Client: The target is a thiopeptide-type bacteriocin biosynthesis protein from an unclassified Chryseobacterium, possibly just one domain of it: MKRKFIPGSEWLYLKIYTGVKTADLILEEAVQPLVEYLQENNYISKWFFIRYNDPKPHLRVRFRLNNINDYDKILNKINESLKEYIESDEISNIVIDTYNREIERYGENTIEEAETLFCINSEFTLQCVHYDDEEKIIVSLFYIDEVLSKLNLSTEEKLNWIKDFNIAFK

The starting binder is a nanobody: QVQLQESGGGLVQPGGSLRLSCAASGSISSFHRLGWYRQAPGKQRELVAAIYRRGTALYADSVKGRFTISRDNAKNTVYLQMNSLKPEDTAVYYCTAKKGPGGPQYWGQGTQVTVSS

A model of the two together, with the target as the first chain:
């Protein structure tokens, strides 16, 4: 089982440095269209994002490639999607980094299932950008309960998933 | 339900230009995505171009630099400007709209574009 994914390998890890308020704009206007394009062309099988603040606010976006030979095409689409926000200074910096799987936290035999859950969470979070706060809570609770029930996760795994979901909503 | 009507298709020589229009039956300003797909005989329907609510445009590699998608919210119309047309661009072009990210996708009836000498 592979732990580290350098640039040019099976996972593309993108950090987008942008302010907290601007992050929702970037997710709606750039990330969501990019993901839809990549999915429709079968470039990716999974993706997920989290919001992170250290050392500065940024989005961490990871894409699982179906074919590593498409890496350059995917980078070109990322550039096209983000160029306007770089020029406007809404995005201050973009980094391509190595994805290190947290095997110690999610388990060697369960990390790929965890990545699937991260993907489901990210898809749902993007849909919720269009809902008000009450709608987000209600729909999120149904989605969490159904997914966790179907995946038969341990109590600890469910708690970790819920924690990560709450962070993505913030 | 939104209705979409395409226009502007036709016969054009290689290297020529066409502008396709798609009129929507209602306001398009809040639509998540508007776009154009095409289907050539014997081939699968493919995305040509899409434009998102806040203006992001994405293109298939085969048309990038030659085609431009745009929208006019005041006229509830989306456009596809097709320049430097090639015989391989011959297809039925379909206008499409998606009101929300998880919502249904609506389709026009299509307009024929033929690029031939």
């Amino acid at each position: 089982m592979k732990r580290k994914f350098i640039p040019g390998s099976e996972w593309l890890y993108l950090k987008i440095y942008t302010g907290v308020k601007t992050a929702d704009l970037i997710l709606e206007e750039a990330v969501q269209p990019l993901v839809e394009y990549l999915q429709e062309n079968n470039y990716i099988s999974k993706w997920f994002f989290i919001r992170y603040n250290d050392p500065k606010p940024h989005l961490r976006v990871r894409f699982r490639l179906n074919n590593i030979n498409d890496y350059d095409k995917i980078l070109n689409k990322i550039n096209e999607s983000l160029k306007e926000y770089i020029e406007s200074d809404e995005i201050s910096n973009i980094v391509i980094d190595t994805y290190n799987r947290e095997i110690e936290r999610y388990g060697e035999n369960t990390i790929e299932e965890a990545e699937t859950l991260f993907c489901i969470n990210s898809e749902f979070t993007l849909q919720c950008v269009h809902y008000d706060d009450e709608e987000k809570i209600i729909v999120s609770l149904f989605y969490i309960d159904e997914v966790l029930s179907k995946l038969n996760l341990s109590t600890e795994e469910k708690l970790n998933w819920i924690k990560d979901f709450n962070i993505a909503f913030k | 339900q939104v209705q979409l009507q395409e226009s502007g298709g036709g016969l054009v020589q290689p290297g020529g230009s066409l502008r396709l229009s798609c009129a929507a039956s209602g306001s398009i300003s809040s639509f998540h995505r508007l776009g154009w797909y095409r289907q050539a005989p014997g081939k699968q329907r493919e995305l040509v171009a899409a434009i998102y609510r806040r203006g992001t445009a994405l293109y298939a590699d085969s048309v990038k630099g030659r085609f431009t998608i745009s929208r006019d919210n005041a006229k509830n119309t989306v456009y596809l400007q097709m320049n430097s047309l090639k015989p391989e661009d011959t297809a039925v072009y379909y206008c499409t709209a998606k009101k929300g990210p998880g919502g249904p996708q609506y389709w026009g009836q299509g307009t024929q574009v033929t690029v031939s000498s």

Where do they meet?

Consultant: All the structures and affinity effects here are computer predictions, not experimental measurements. The site is mostly helical. One stretch of the target presents acidic E28, E29, E36 and E40 around Q32, P33 and Y37. Nearby lie its K77 and E80, and a patch containing Q127, H130 and Y131. Numbering runs sequentially along each chain, with no antibody scheme. Each variant is compared with the parent, the best design so far.

Client: What does R54K/P101G do to the starting binder?

Consultant: It is expected to reduce affinity. In the parent, R54 in CDR2 forms salt bridges with the target's E28 and E29, while P101 in CDR3 rests against the target's Q32 and H130. The variant cannot be placed reliably, so neither replacement can be singled out.

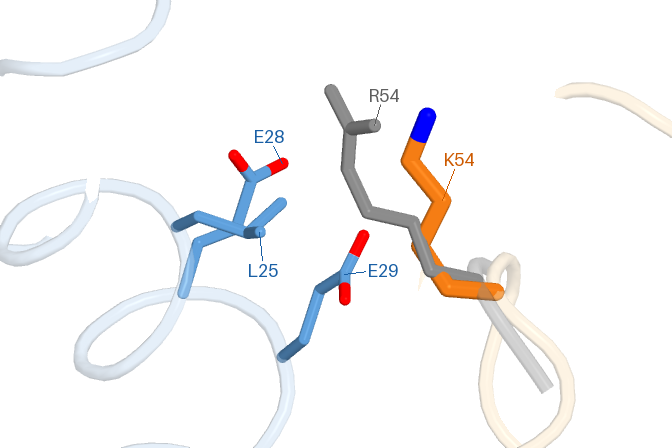
R54K near target L25, E28 and E29, with the old side chain gray, the new one orange and target residues blue. Here and below, any dashes link polar atoms that lie close in one sampled model; the text goes by what most predictions agree on, which may be fewer bonds.

Client: And Y52M?

Consultant: Affinity is expected to fall sharply. Y52 in CDR2 lies against the target's P33 and E36 and hydrogen-bonds to E36. With methionine there is no dependable pose. A flexible chain may be a poor substitute for a flat ring.

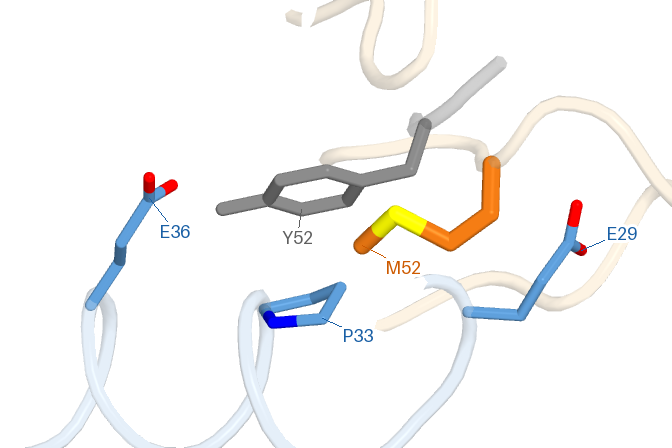
Y52M beside target E29, P33 and E36.

Client: What about H32R/G102N?

Consultant: The pair is expected to reduce affinity greatly. H32 in CDR1 touches the target's Q32 and hydrogen-bonds to its E36, while G102 in CDR3 only grazes its Q127. The variant's placement is uncertain, and either replacement could be responsible.

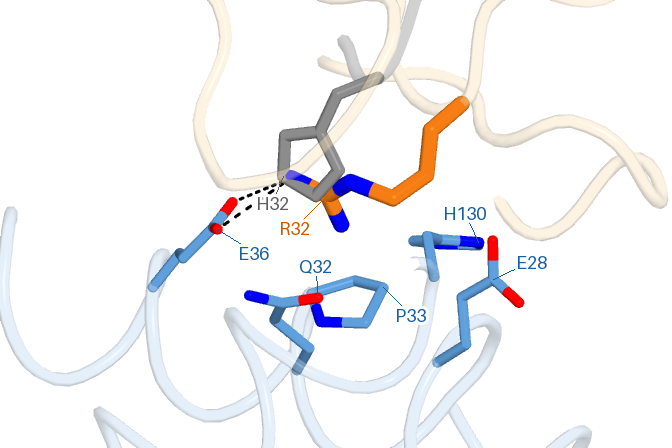
H32R among target Q32, E36 and H130.

Client: How does L58I/P101G fare?

Consultant: It is expected to enhance affinity, and becomes the parent. In CDR2, I58 keeps leucine's contacts with the target's P33 and Y37 and adds E36. G101 gives up proline's contacts and brushes the target's Q127 and Y131. As the pose shifts, binder H32 gains a hydrogen bond to target Q32, and binder R33 loses its salt bridge to target E40. A branched side chain and a freer loop may seat better, though their shares cannot be separated.

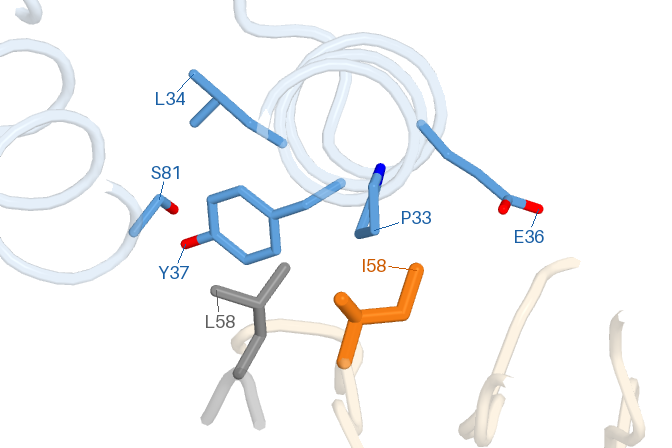
L58I beside target P33, E36 and Y37.

Client: What happens with R33N/G100T?

Consultant: A large reduction in affinity is expected, with no trustworthy pose. R33 in CDR1 makes a salt bridge with the target's E36, which neutral asparagine cannot reproduce. G100 in CDR3 has no stable contact, but threonine could restrict the loop, so both are suspects.

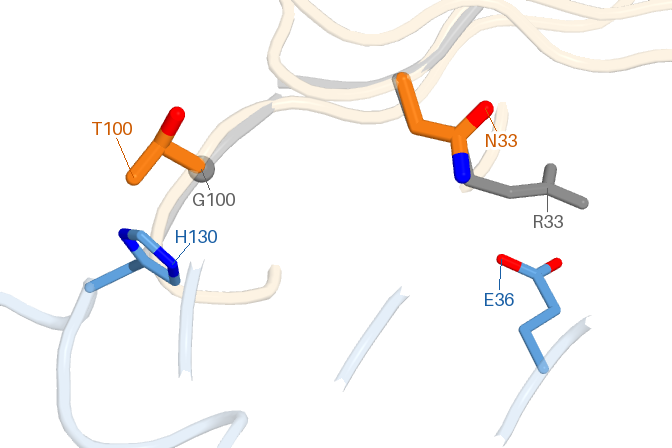
R33N/G100T laid onto the parent's pose, near target E36 and H130.

Client: And Y52I?

Consultant: This is expected to reduce affinity greatly. The tyrosine's contact with target P33 and hydrogen bond to target E36 give way to an unresolved pose. As methionine also fares badly, being hydrophobic seems insufficient here.

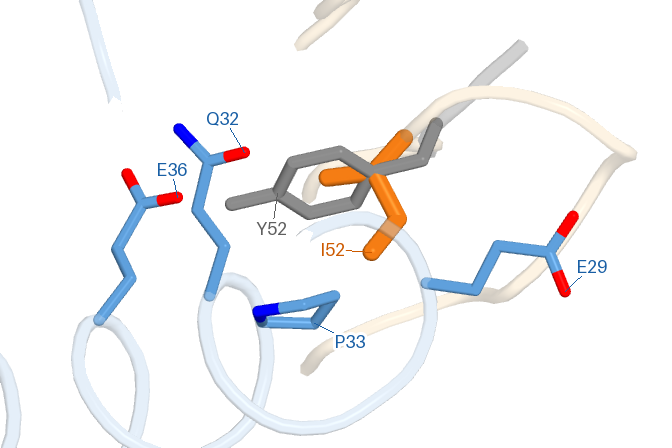
Y52I laid onto the parent's pose, near target Q32, P33 and E36.

Client: What does G101I do?

Consultant: Expected affinity drops steeply. The glycine only skims the target's Q127 and Y131, and the isoleucine variant finds no convincing placement. Such light contacts do not explain the loss, though branching next to the backbone may hinder the loop.

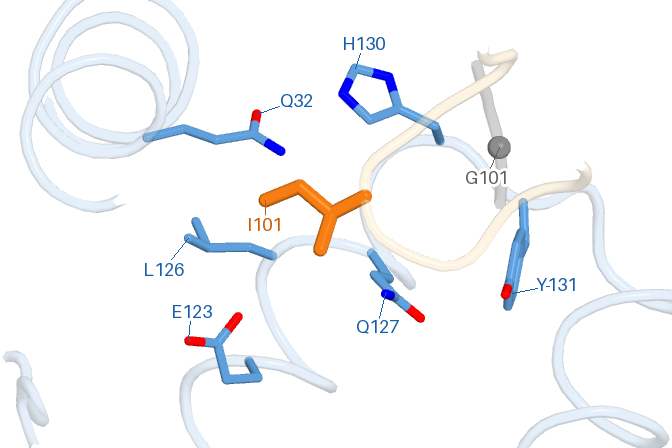
G101I laid onto the parent's pose, near target Q127, H130 and Y131.

Client: What about I58M/G101F?

Consultant: Affinity is expected to stay about the same, so the parent stands. M58 keeps target P33 but trades E36 and Y37 for K77. In a shifted pose, F101 reaches the target's Q32, E36, E123 and L126. Binder R33 regains its salt bridge to target E40, while binder D61 loses target Y37 and N41. Gains and losses may cancel, and bulk at 101 can evidently be accommodated in this combination.

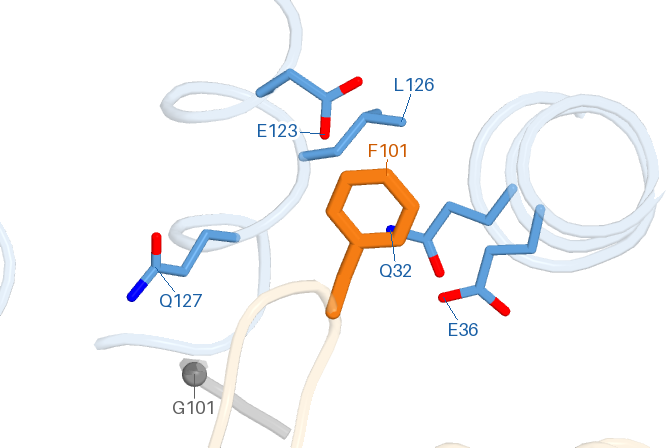
G101F with the parent laid onto the new pose, near target Q32, E36, E123 and L126.

Client: And R54H?

Consultant: It is expected to reduce affinity substantially. R54 has a salt bridge to the target's E29, whereas the histidine variant has no clear pose. Shorter and mostly uncharged, histidine probably suits this acidic spot poorly.

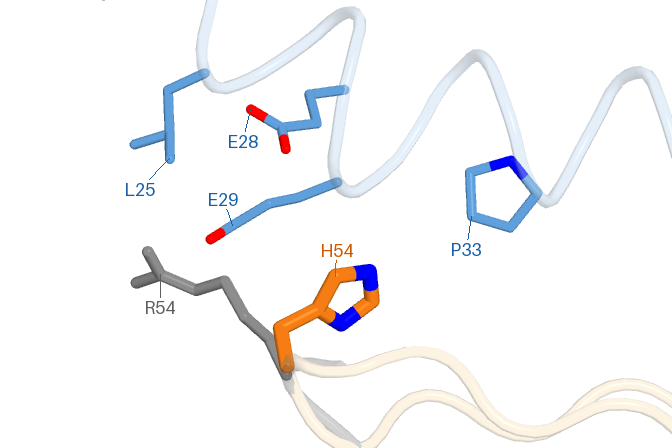
R54H laid onto the parent's pose, near target E28 and E29.

Client: How about Y52F?

Consultant: This replacement is expected to enhance affinity and is carried forward. Phenylalanine loses the hydrogen bond to target E36 but nestles against the target's Q32, P33 and E36. Binder R53 also gains contact with target H130, and binder R54 with target L25. The ring, rather than the hydroxyl, appears to be what matters.

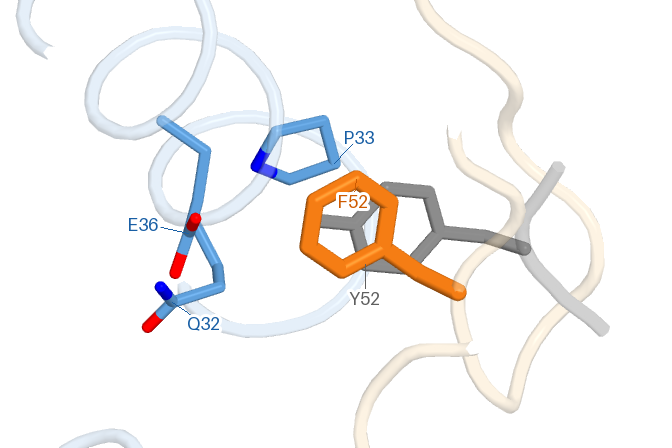
Y52F against target Q32, P33 and E36.

Client: What comes of R54F/G101A?

Consultant: The expectation is greatly reduced affinity. F54 touches the target's E28 and E29 instead of L25 and E28, and offers them no positive charge. In this parent, G101 hydrogen-bonds through its backbone to target Q127, whereas A101 merely touches it. Binder G100 and G102 also lose backbone bonds to target Y131 and Q127, respectively. Lost charge and a disturbed loop could both contribute.

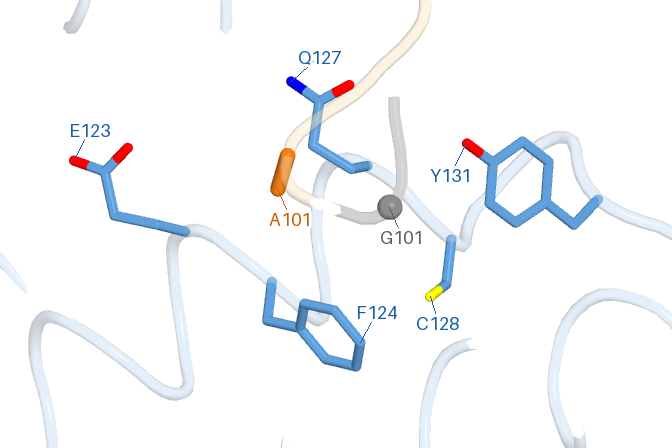
G101A near target Q127, C128 and Y131.

Client: And F52K/G102L?

Consultant: Together they are expected to reduce affinity severely, and no reliable pose emerges. Lysine removes the ring lying on the target's Q32, P33 and E36. Leucine adds bulk where G102's backbone bonds to target Q127. Either might be enough.

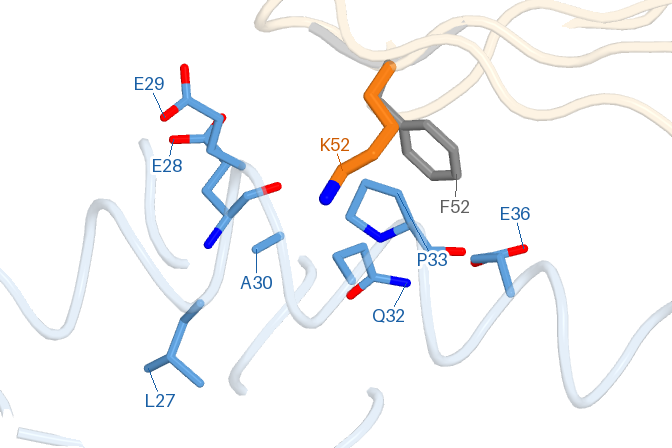
F52K laid onto the parent's pose, near target Q32, P33 and E36.

Client: What does H32R do alone?

Consultant: It is expected to enhance affinity, giving a new parent. Histidine here only contacts the target's Q32. Arginine hydrogen-bonds to that residue, forms a salt bridge with target E36 and reaches target Q127 and H130. Its length and charge seem to outweigh a lost bond between binder G102 and target Q127. The earlier loss with H32R/G102N may therefore reflect G102N or the different parent.

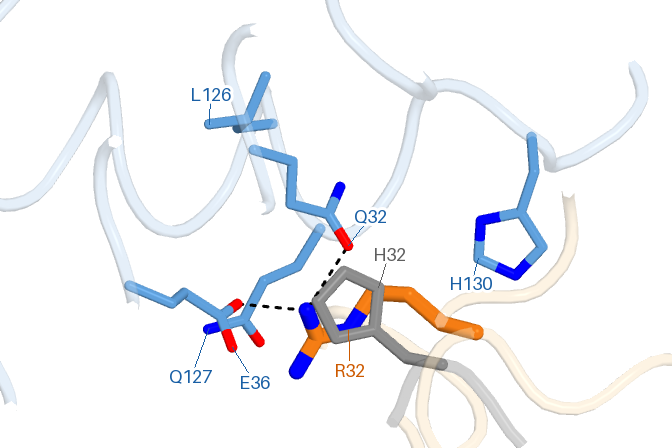
H32R among target Q32, E36, Q127 and H130.

Client: What about R53S/G103N?

Consultant: Affinity is expected to be much lower, with the pose left uncertain. R53 in CDR2 forms a salt bridge with target E28 and leans on target H130, while G103 in CDR3 hardly meets target Y131. Serine lacks arginine's reach and charge, a plausible cause, although G103N may contribute.

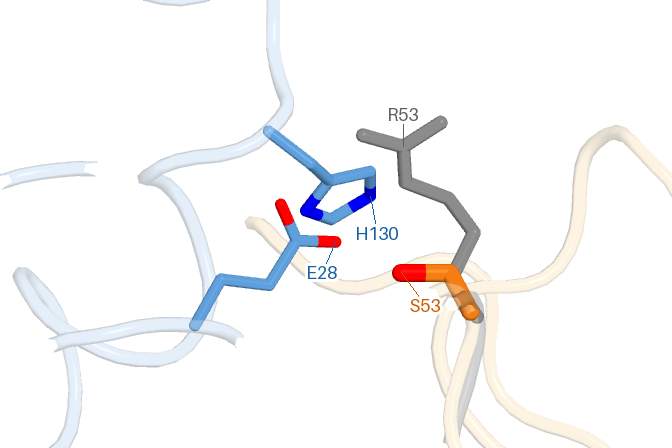
R53S laid onto the parent's pose, near target E28 and H130.

Client: And R33K/G100K?

Consultant: This variant is expected to reduce affinity. K33 preserves the salt bridge to target E36, but K100 has no lasting contact where glycine brushed the target's Q127, H130 and Y131. Binder R32 loses target H130, and binder R54 loses target L25. Keeping the charge at 33 is not enough in this pairing.

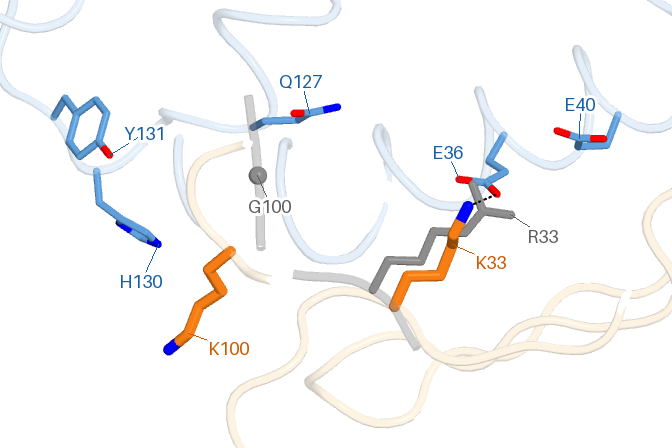
R33K/G100K near target E36, E40, Q127, H130 and Y131.

Client: How does R54Q/I58K fare?

Consultant: A large loss of affinity is expected, and the variant has no credible placement. Glutamine removes the charge where R54 meets the target's L25, E28 and E29. Lysine introduces one where I58 covers the target's P33, E36 and Y37. Both are plausible mismatches.

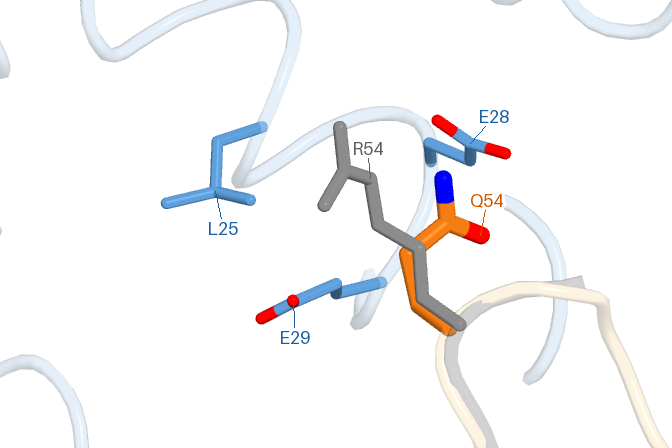
R54Q laid onto the parent's pose, near target L25, E28 and E29.

Client: What about R54K/K99G?

Consultant: It is expected to enhance affinity and becomes the parent. K54 gives up target L25 but stays against E28 and E29, keeping a positive charge there. In CDR3, K99's backbone bond to target H130 disappears, and G99 makes no regular contact. The binder's framework Y37 gains contact with target E40. These changes do not clearly explain the gain. Added loop flexibility might help, but neither replacement is isolated, and R54K/P101G fared worse in the starting binder.

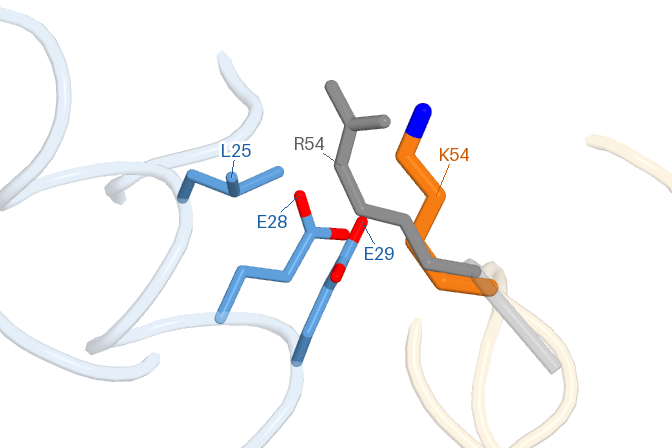
R54K near target L25, E28 and E29.

Client: Which design is best overall?

Consultant: That one, carrying H32R/Y52F/R54K/L58I/K99G/P101G. Its interface is predicted with confidence, and its expected affinity is far above the starting binder's. Its sequence is: QVQLQESGGGLVQPGGSLRLSCAASGSISSFRRLGWYRQAPGKQRELVAAIFRKGTAIYADSVKGRFTISRDNAKNTVYLQMNSLKPEDTAVYYCTAKGGGGGPQYWGQGTQVTVSS

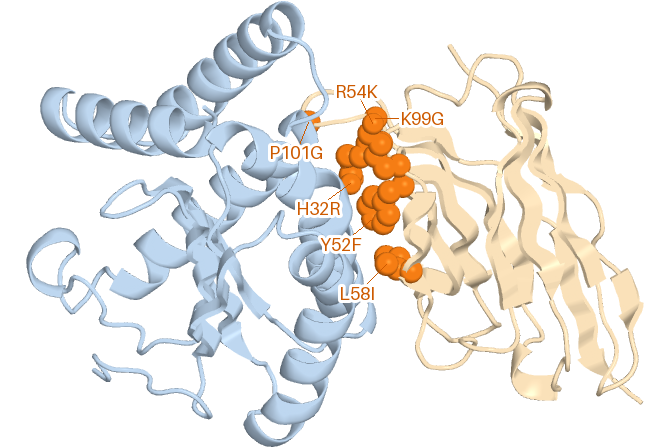
The final complex, with the target pale blue, the binder pale orange and side chains that differ from the start as orange spheres.

Client: So what does this target want from a binder?

Consultant: The predictions favor a hydrophobic center bordered by positive charge. At the center, binder position 52 takes an aromatic ring, preferably phenylalanine, over target P33, with isoleucine at 58 against target P33 and Y37. Around them, binder R32 pairs with target E36, R33 with E36 and E40, and R53 with E28. Position 54 favors lysine or arginine beside target E28 and E29, depending on context.

In CDR3, the predictions favor glycines, with the backbone at 100 and 101 bonding to the target's Y131 and Q127. The binder's framework adds support, its Y37 and L47 meeting target E40, and its D61 meeting target Y37, N41 and Y43.

They disfavor a nonaromatic residue at 52, loss of positive charge at 33, 53 or 54, and most side chains added at 100 to 103, although F101 is tolerated alongside M58. Much of that evidence comes from paired replacements, so it is firmest for the ring at 52, arginine at 32, and avoiding histidine at 54 and isoleucine at 101.